Reading a minibinder's interface, one step at a time

The target is an ABC transporter-related protein from Lachnoclostridium, or possibly one domain of it: MIRFVSIIYVKHVYLGGKMSKKTIVLQVVGLTKQYRGHKVVNCISLTGYSSEIFGILGQKGDGKTTIIKMVTGLLKKEEGTVIIGGYDLDYNYEDAIKEIGVLGNLPHLSEHLSGLENLYRFAKVKKIGKEQLEKVKILVSSQLDLYKKVKNYSAEMKLMLSIGISLLSNPKLIVLDEPTKDYNPIATRKVREFLKIISHEQGIGIVVSSTMLWEMEKLCDRVMILSKGVNLGTISIKELLDKDRNLEDFYLEQSSYYERKINVAEKGCTV

The starting design is a 68-residue minibinder: SSGSTGAERAARKARIAELQALRAELMEEVMEILDNGDEGDPEVRRKLVKIHKKKRAYLREILELAAQ

Backbone model:
Amino acid sequence: MIRFVSIIYVKHVYLGGKMSKKTIVLQVVGLTKQYRGHKVVNCISLTGYSSEIFGILGQKGDGKTTIIKMVTGLLKKEEGTVIIGGYDLDYNYEDAIKEIGVLGNLPHLSEHLSGLENLYRFAKVKKIGKEQLEKVKILVSSQLDLYKKVKNYSAEMKLMLSIGISLLSNPKLIVLDEPTKDYNPIATRKVREFLKIISHEQGIGIVVSSTMLWEMEKLCDRVMILSKGVNLGTISIKELLDKDRNLEDFYLEQSSYYERKINVAEKGCTV
Amino acid sequence: SSGSTGAERAARKARIAELQALRAELMEEVMEILDNGDEGDPEVRRKLVKIHKKKRAYLREILELAAQ
Repeated sequence: MIRFVSIIYVKHVYLGGKMSKKTIVLQVVGLTKQYRGHKVVNCISLTGYSSEIFGILGQKGDGKTTIIKMVTGLLKKEEGTVIIGGYDLDYNYEDAIKEIGVLGNLPHLSEHLSGLENLYRFAKVKKIGKEQLEKVKILVSSQLDLYKKVKNYSAEMKLMLSIGISLLSNPKLIVLDEPTKDYNPIATRKVREFLKIISHEQGIGIVVSSTMLWEMEKLCDRVMILSKGVNLGTISIKELLDKDRNLEDFYLEQSSYYERKINVAEKGCTV
Repeated sequence: SSGSTGAERAARKARIAELQALRAELMEEVMEILDNGDEGDPEVRRKLVKIHKKKRAYLREILELAAQ
């Protein structure tokens, strides 16, 4: 077996007026996918950091799910590079995939077992060490009742347990495609709080897609505006709010700017 | 085992180290671009694509050398 070299990059950033270290956990460069000559994803670049929740905001059909499938290796890209935890998805596939927790591939829960019994069962199957298991148990128990049988869990409790199980492998990145779609506001808030603990307190990078501007503003640290397969711009939510602006204003500004520059933007990845 | 001398193994190891240093230098350039630009800007996007193609070419050479 050939050992691959992982390169982890460190960036100094200001968070809330203080400098902190962040690691690049995801780098997507020039990602392109087309069907019958139509680019559903057109030269997308985005960077995800440890301890950060990165949002992909776009409408239905703008390419969110396609990006997520390519980033997680479930769909072959036409062009571009995806690096996860320092591993190139094309050259170091298995090592790259081990660094991802993905909602769509979460394990089947045993409904007649408690949340805790499910967690232990998957920890045994995955051969998870005692320290990581205890860390995940404490984290998940802070947000849901692990002694309750899963058949009596709400949808958000099942989701949070499933995310917890994905944390057993100690991933650097979690990728979620519209995780709270069709949830009521209380359930959505519970999941949001859980994701913030996972990312901001446990150092894991999160990439999340949604159509819901208001939810993305509450959840994310940075948001990319995705439209018709193109990145229209990325913004820090804190910077917007500090300037008494909101995500809707940014969205409208970027959409207007893109329409004026359409001829330049349509050149794509051509170097 | 008889197809590779100690000097040849040392040369391969030295080349791998050189390629990793080159990739690290390119990554510093990537970090500078990310600090000063928006990945939604077409010019930023083109610069990153160009650098990344070179980083991947070095990675391919590393993997080929490591397989010997």

The binder has two helices joined by a loop. Its first helix runs along target V5, I7, Y9 and K11, its loop meets the strand carrying target S45 to T47, and its second helix faces target V29, D88, D90 and Y91. Every structure and every change in binding described here is computed, not measured. Each step makes mutations in the binder and compares the result with the reference, the best design so far.

1. In the starting design, L34 rests against target T47, E39 hydrogen-bonds to T47, and R56 forms salt bridges with target D88 and D90. Is L34A+E39D+R56F predicted to improve on the reference? No, it is a large step backward, with no reliable bound structure. Shortening two side chains and removing a charge could each do harm, and their effects cannot be separated here.

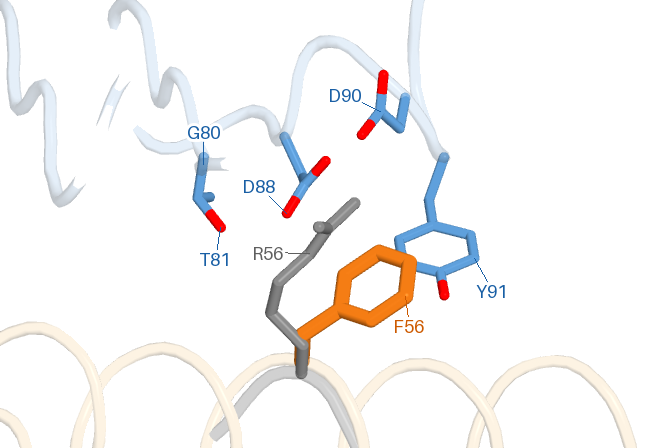
R56F laid onto the reference pose near target D88, D90 and Y91, with the old side chain gray, the new one orange and target residues blue. These views use one predicted model apiece and draw its polar contacts as dashes; the description keeps to bonds found in a majority of the models.

2. Binder H52 lies against target V29. Does H52L make the predicted binding weaker? Yes, much weaker, and the binder no longer settles into a dependable position. Leucine would seem a natural partner for valine, so histidine's flat ring or its polarity probably supplies something leucine lacks.

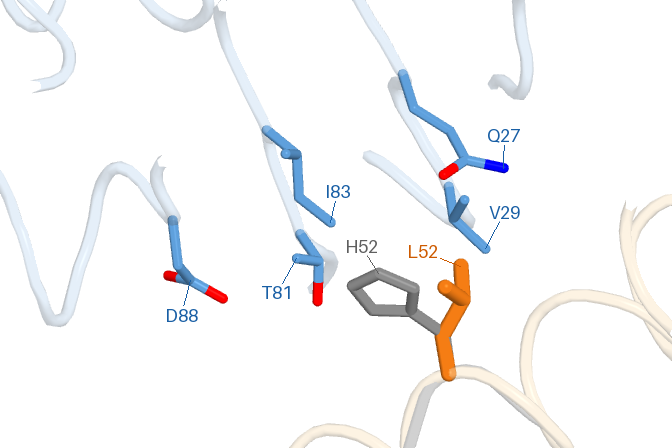
H52L laid onto the reference pose near target Q27, V29 and I83.

3. Binder M31 touches target K11 and I24, while binder L22 and A24 make no consistent contact. Should we keep L22K+A24E+M31W, cut it, or stay indifferent? Keep it: predicted binding improves, and this becomes the reference. W31 retains methionine's partners and adds target Y9, V10, K22 and Y49, while binder K55 gains a hydrogen bond to Y9. The broad ring is a plausible cause, since the other new residues stay clear of the target, but the step does not isolate it.

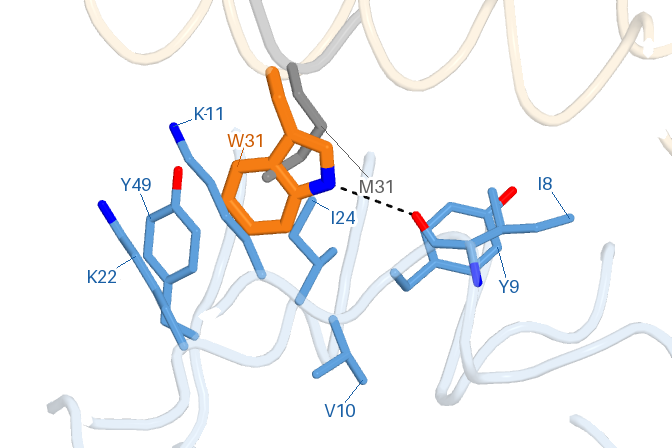
M31W among target Y9, V10, K11, K22, I24 and Y49.

4. Binder L34 touches target T47, D35 pairs with target K11, and R45 lies against target C43, S45 and A265. How does L34P+D35I+R45M affect predicted recognition? It suffers badly, and no convincing complex emerges. Proline may disrupt the end of the first helix, though the two charges removed alongside it could also matter.

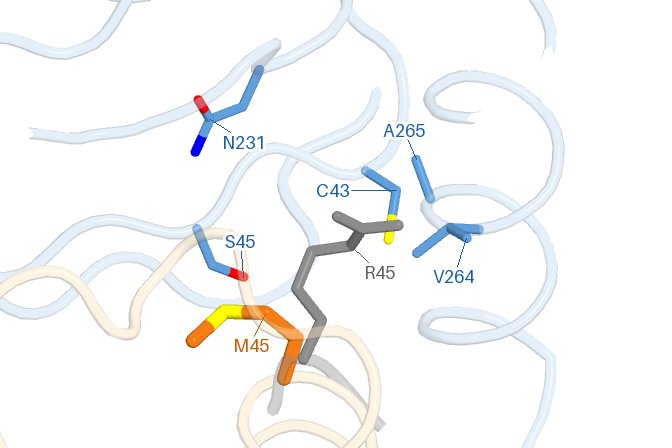
R45M near target C43, S45 and A265.

5. Binder D35 forms a salt bridge with target K11. Is D35Q alone predicted to beat the reference? No, the two are roughly equal, and the reference stays. Q35 only grazes target Y49. Binder W31 and K55 lose some contacts, while M27 and E28 gain some with target I7 and Y9. The salt bridge appears dispensable, perhaps because water competes for both charges.

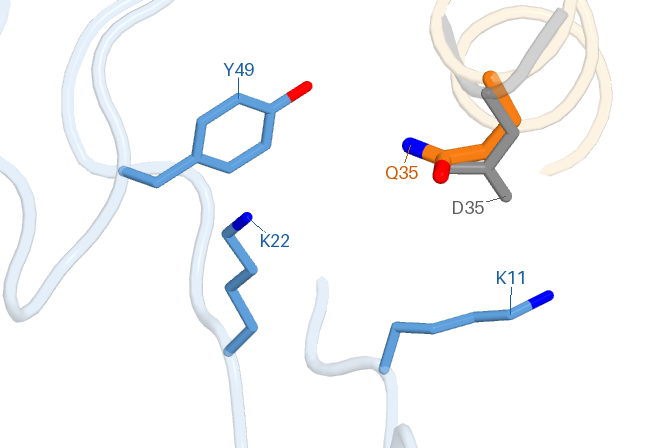
D35Q near target K11, K22 and Y49.

6. In the current reference, H52 touches target Q27 and V29 and hydrogen-bonds to Q27. Does H52F weaken the modelled binding? No, it strengthens it, and F52 is carried forward. Phenylalanine gives up the hydrogen bond but keeps both neighbours and reaches target I83. Taken with the leucine result, this suggests that a flat ring matters more here than either polarity or hydrophobicity alone.

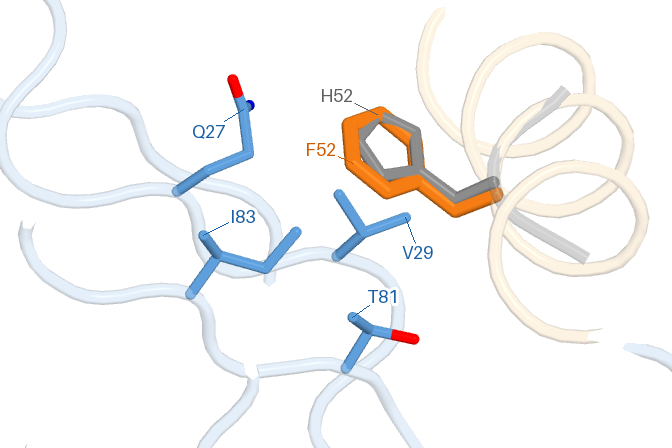
H52F beside target Q27, V29 and I83.

7. Binder R56 lies along target T81 and Y91 and pairs with D88 and D90. What is the call on R56L: keep, cut or indifferent? Cut, because predicted binding worsens sharply and the binder's placement becomes uncertain. Leucine offers hydrocarbon surface but no partner for the aspartates, so the positive charge is the likely loss.

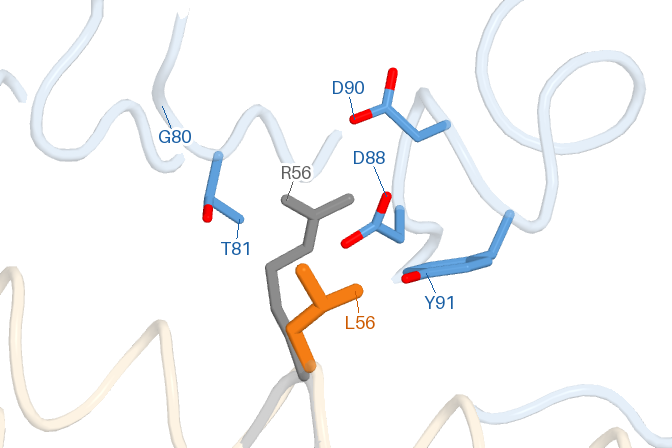
R56L laid onto the reference pose near target T81, D88, D90 and Y91.

8. Binder F52 covers target Q27, V29 and I83, and L59 touches target D88 and Y91. What does F52L+L59I do to computed recognition? It falls steeply, leaving no trustworthy bound arrangement. Leucine at 52 has already proved costly by itself, so we learn little about isoleucine at 59.

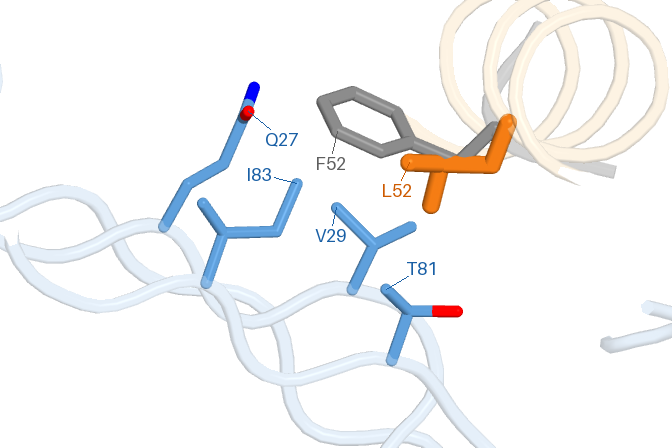
F52L near target Q27, V29 and I83.

9. In the binder's loop, E39 lies against target S45 and L46 and hydrogen-bonds to both the backbone and side chain of T47. Is E39G a predicted improvement? No, it is a major setback. G39 merely brushes S45, and binder P42, R45 and L59 also lose contacts, although D38 gains one with target T234. Glutamate probably anchors the loop to this strand, and glycine may also make the loop more flexible.

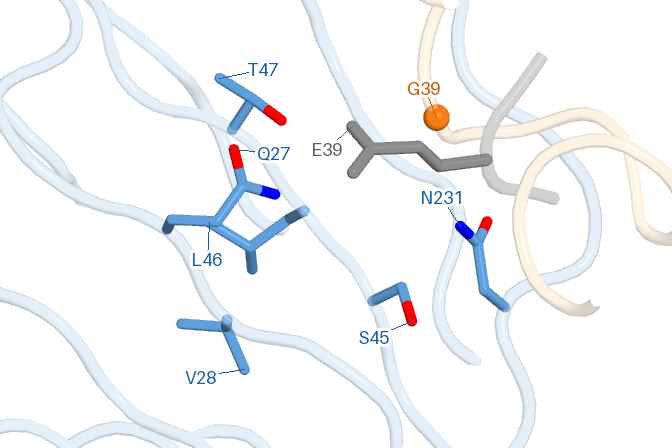
E39G beside target S45, L46 and T47.

10. Binder R56 still bridges target D88 and D90 and touches T81 and Y91. Is predicted binding weaker with R56K? It is stronger, in fact, and K56 joins the reference. Lysine lies against D90 and Y91 and keeps the salt bridge to D90, despite coming near the like charge of target K77. This supports a need for positive charge, but the contacts do not explain why lysine beats arginine.

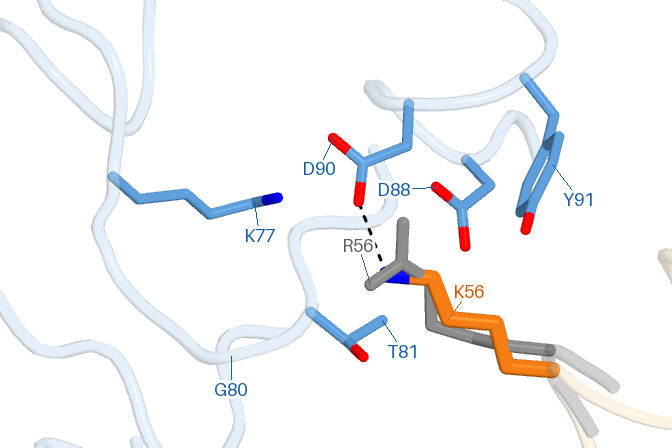
R56K among target K77, D88, D90 and Y91.

11. Binder L34 now only skims target I24, Q27, T47 and Y49, while F52 sits against Q27, V29 and I83. Is L34I+F52M one to keep, cut or shrug at? Cut it: predicted binding is far worse, with no well-defined complex. Losing the ring at 52 fits the earlier pattern, though isoleucine, which branches close to the backbone, may also sit poorly at 34.

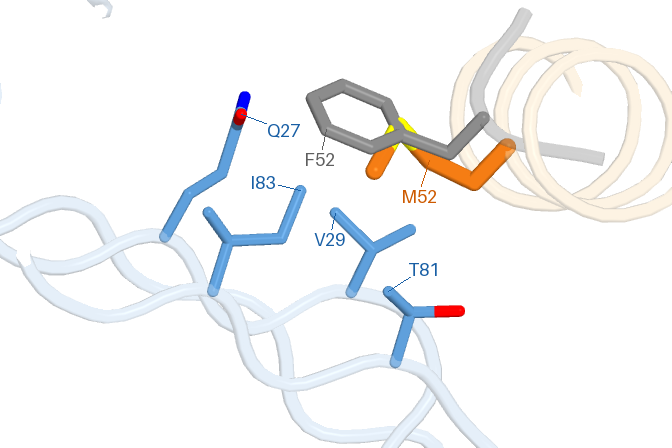
F52M near target Q27, V29 and I83.

12. Binder W31 spreads over target Y9, V10, K11, K22, I24 and Y49, and F52 reaches target I83. What happens to predicted recognition with W31F+F52H? It suffers greatly. F31 loses V10, K22 and Y49, while H52 regains its hydrogen bond to target Q27 but loses I83. Histidine is already known to be the less favored ring at 52, and the smaller footprint at 31 plausibly adds to the cost.

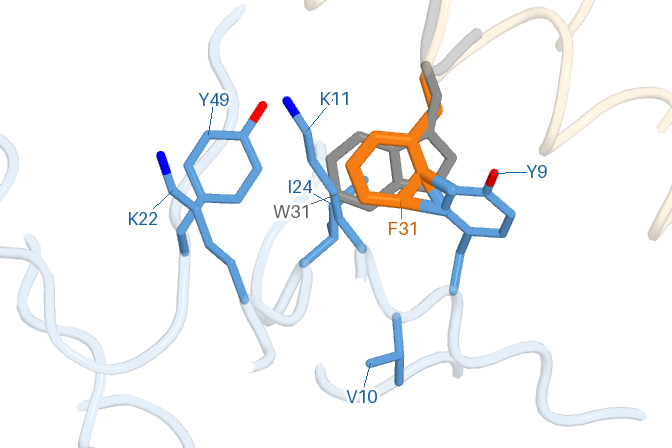
W31F among target Y9, V10, K11, K22, I24 and Y49.

13. Binder R45 touches target C43 and S45, and L63 touches target F4 and Y91. Is R45N+L63Y expected to outdo the reference? Yes, it is an improvement, and both mutations are carried forward. N45 hydrogen-bonds to S45 and to the backbone of C43. Y63 lies against target V5 and Y91 and hydrogen-bonds to N92, while binder L59 and I62 also reach V5. Both new side chains add polar bonds, so either or both could be responsible.

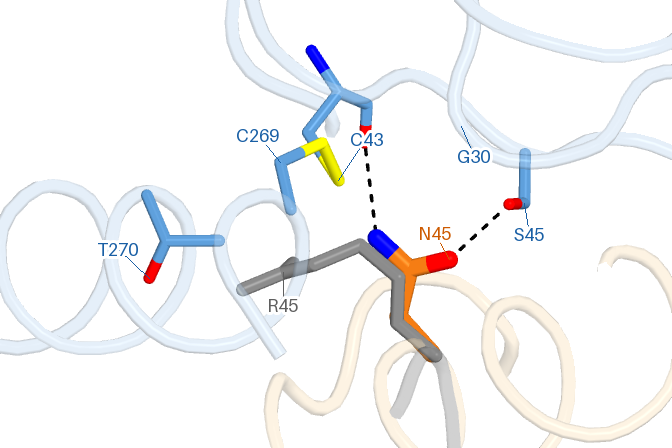
R45N beside target C43 and S45.

14. Binder R23 rests on target I7, D35 pairs with target K11, and E39 grips target T47. Does R23E+D35E+E39A weaken predicted binding? Yes, by a wide margin. E23 only grazes target S6, E35 preserves the salt bridge, and A39 touches target S45 and L46 without bonding to T47. The second helix also loses contact with target V5. The missing T47 bonds echo the glycine result, although the charge reversal at 23 may contribute.

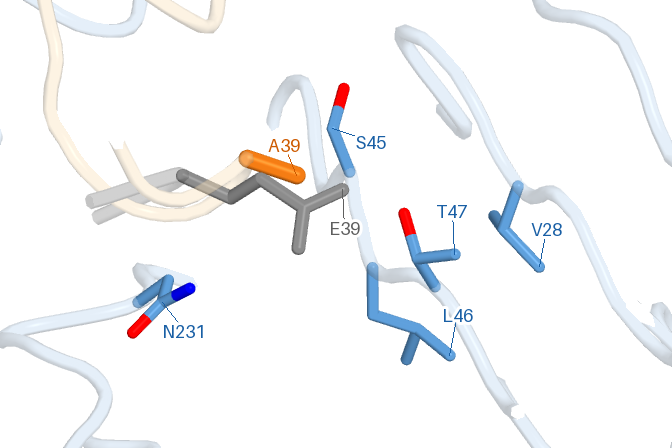
E39A beside target S45, L46 and T47.

15. Binder M27 touches target Y9, L34 lightly contacts the patch around target T47, and Y63 engages target V5, Y91 and N92. Should M27S+L34N+Y63N stay, go, or make no difference? It should go, as predicted binding worsens greatly. S27 still touches Y9, and N34 gains hydrogen bonds to target Q27 and T47. However, N63 only brushes target I2, and binder K56 loses a salt bridge with target D88. The new bonds apparently cannot repay the losses elsewhere.

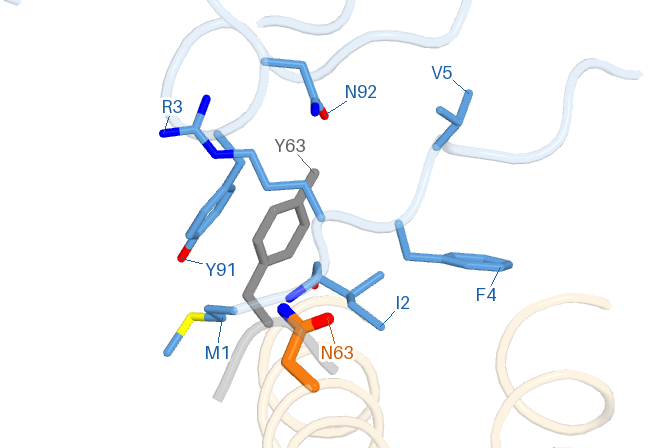
Y63N near target I2, V5, Y91 and N92.

16. Binder R23 touches target I7, G40 sits lightly by target N231, L232, G233 and K261, and F52 covers target Q27, V29 and I83. How does modelled recognition respond to R23I+G40L+F52R? It deteriorates severely, and no credible bound position is found. Arginine puts a charge on a largely nonpolar patch, and leucine may crowd the loop, but no single mutation can be blamed.

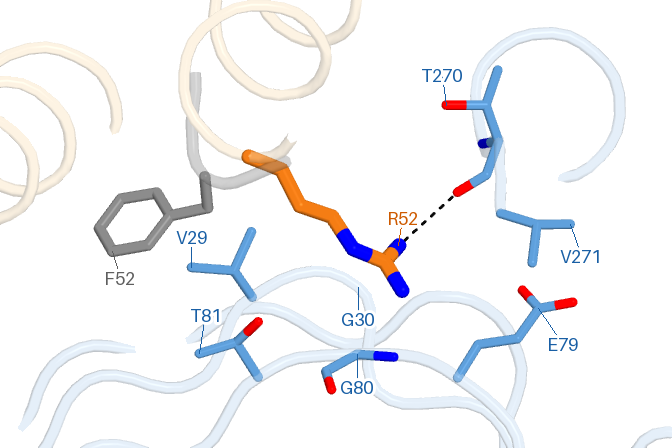
F52R near target V29, G80 and T81.

17. Binder D35 retains its salt bridge to target K11. Is D35N predicted to be an advance? No, it is roughly equal, and D35 stays. N35 has no lasting target contact, and the second helix trades its contacts with target V5 for ones between Y63 and target I2 and F4. As with glutamine, removing this charge seems to cost little.

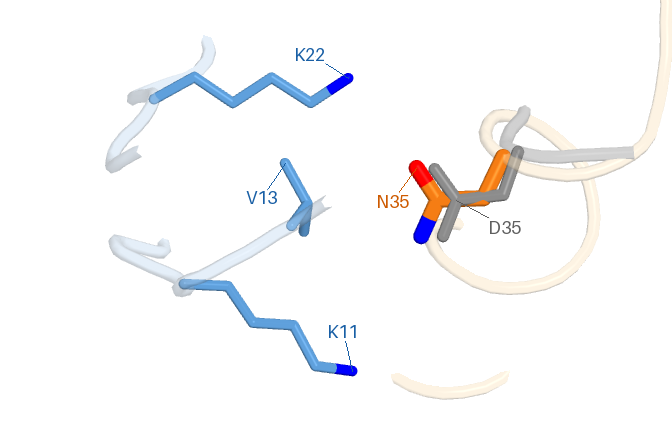
D35N near target K11, V13 and K22.

18. Near the end of the second helix, binder A66 touches target I2. Does A66E make predicted binding weaker? No, just about equivalent, so the reference is unchanged. E66 only skims target M1 and I2, which suggests that this edge of the interface contributes little.

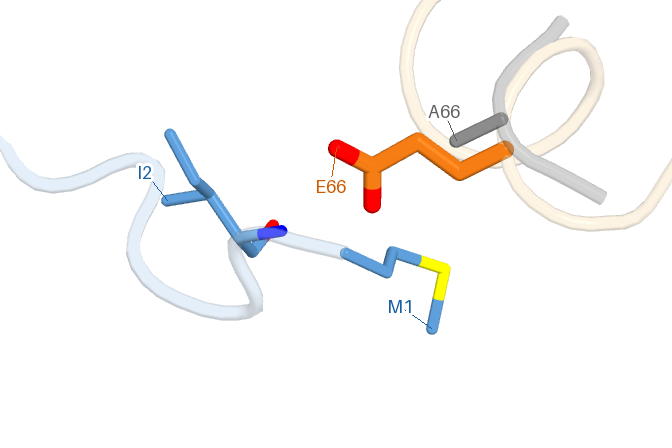
A66E beside target M1 and I2.

The best design overall comes from step 13. It carries L22K+A24E+M31W+R45N+H52F+R56K+L63Y and is predicted to bind far better than the start, with a confidently modelled interface: SSGSTGAERAARKARIAELQAKREELMEEVWEILDNGDEGDPEVNRKLVKIFKKKKAYLREIYELAAQ

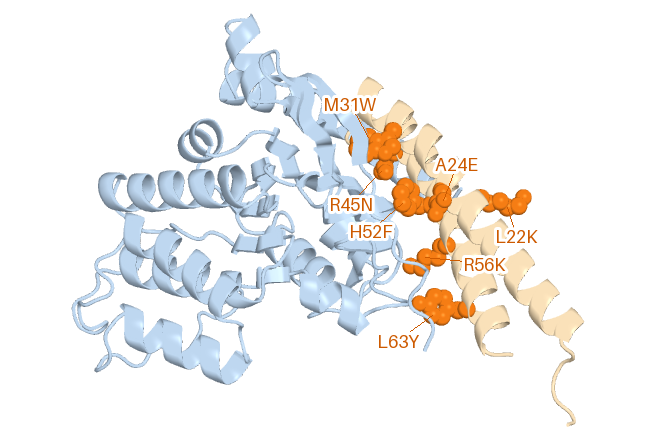
The final complex, with the target pale blue, the binder pale orange and the side chains that differ from the start as orange spheres.

What does this target want from a binder? The clearest evidence comes from single mutations. The predictions favor an aromatic ring at binder position 52, with phenylalanine best of those tried against target Q27, V29 and I83. They favor a positive charge at 56, lysine over arginine, facing target D88 and D90. They also favor glutamate at 39, bonded to target T47.

With less certainty, because these mutations arrive in groups, the predictions favor a broad tryptophan at binder position 31 across target Y9, K11, I24 and Y49. The same goes for asparagine at 45, bonding to target C43 and S45, and tyrosine at 63, beside target V5, Y91 and N92.

Binder positions 35 and 66 tolerate the polar replacements tried singly. What the predictions disfavor is leucine at 52 or 56, glycine at 39, and combinations that remove the ring at 52, shorten the side chain at 39, or shrink the aromatic residues at 31 or 63.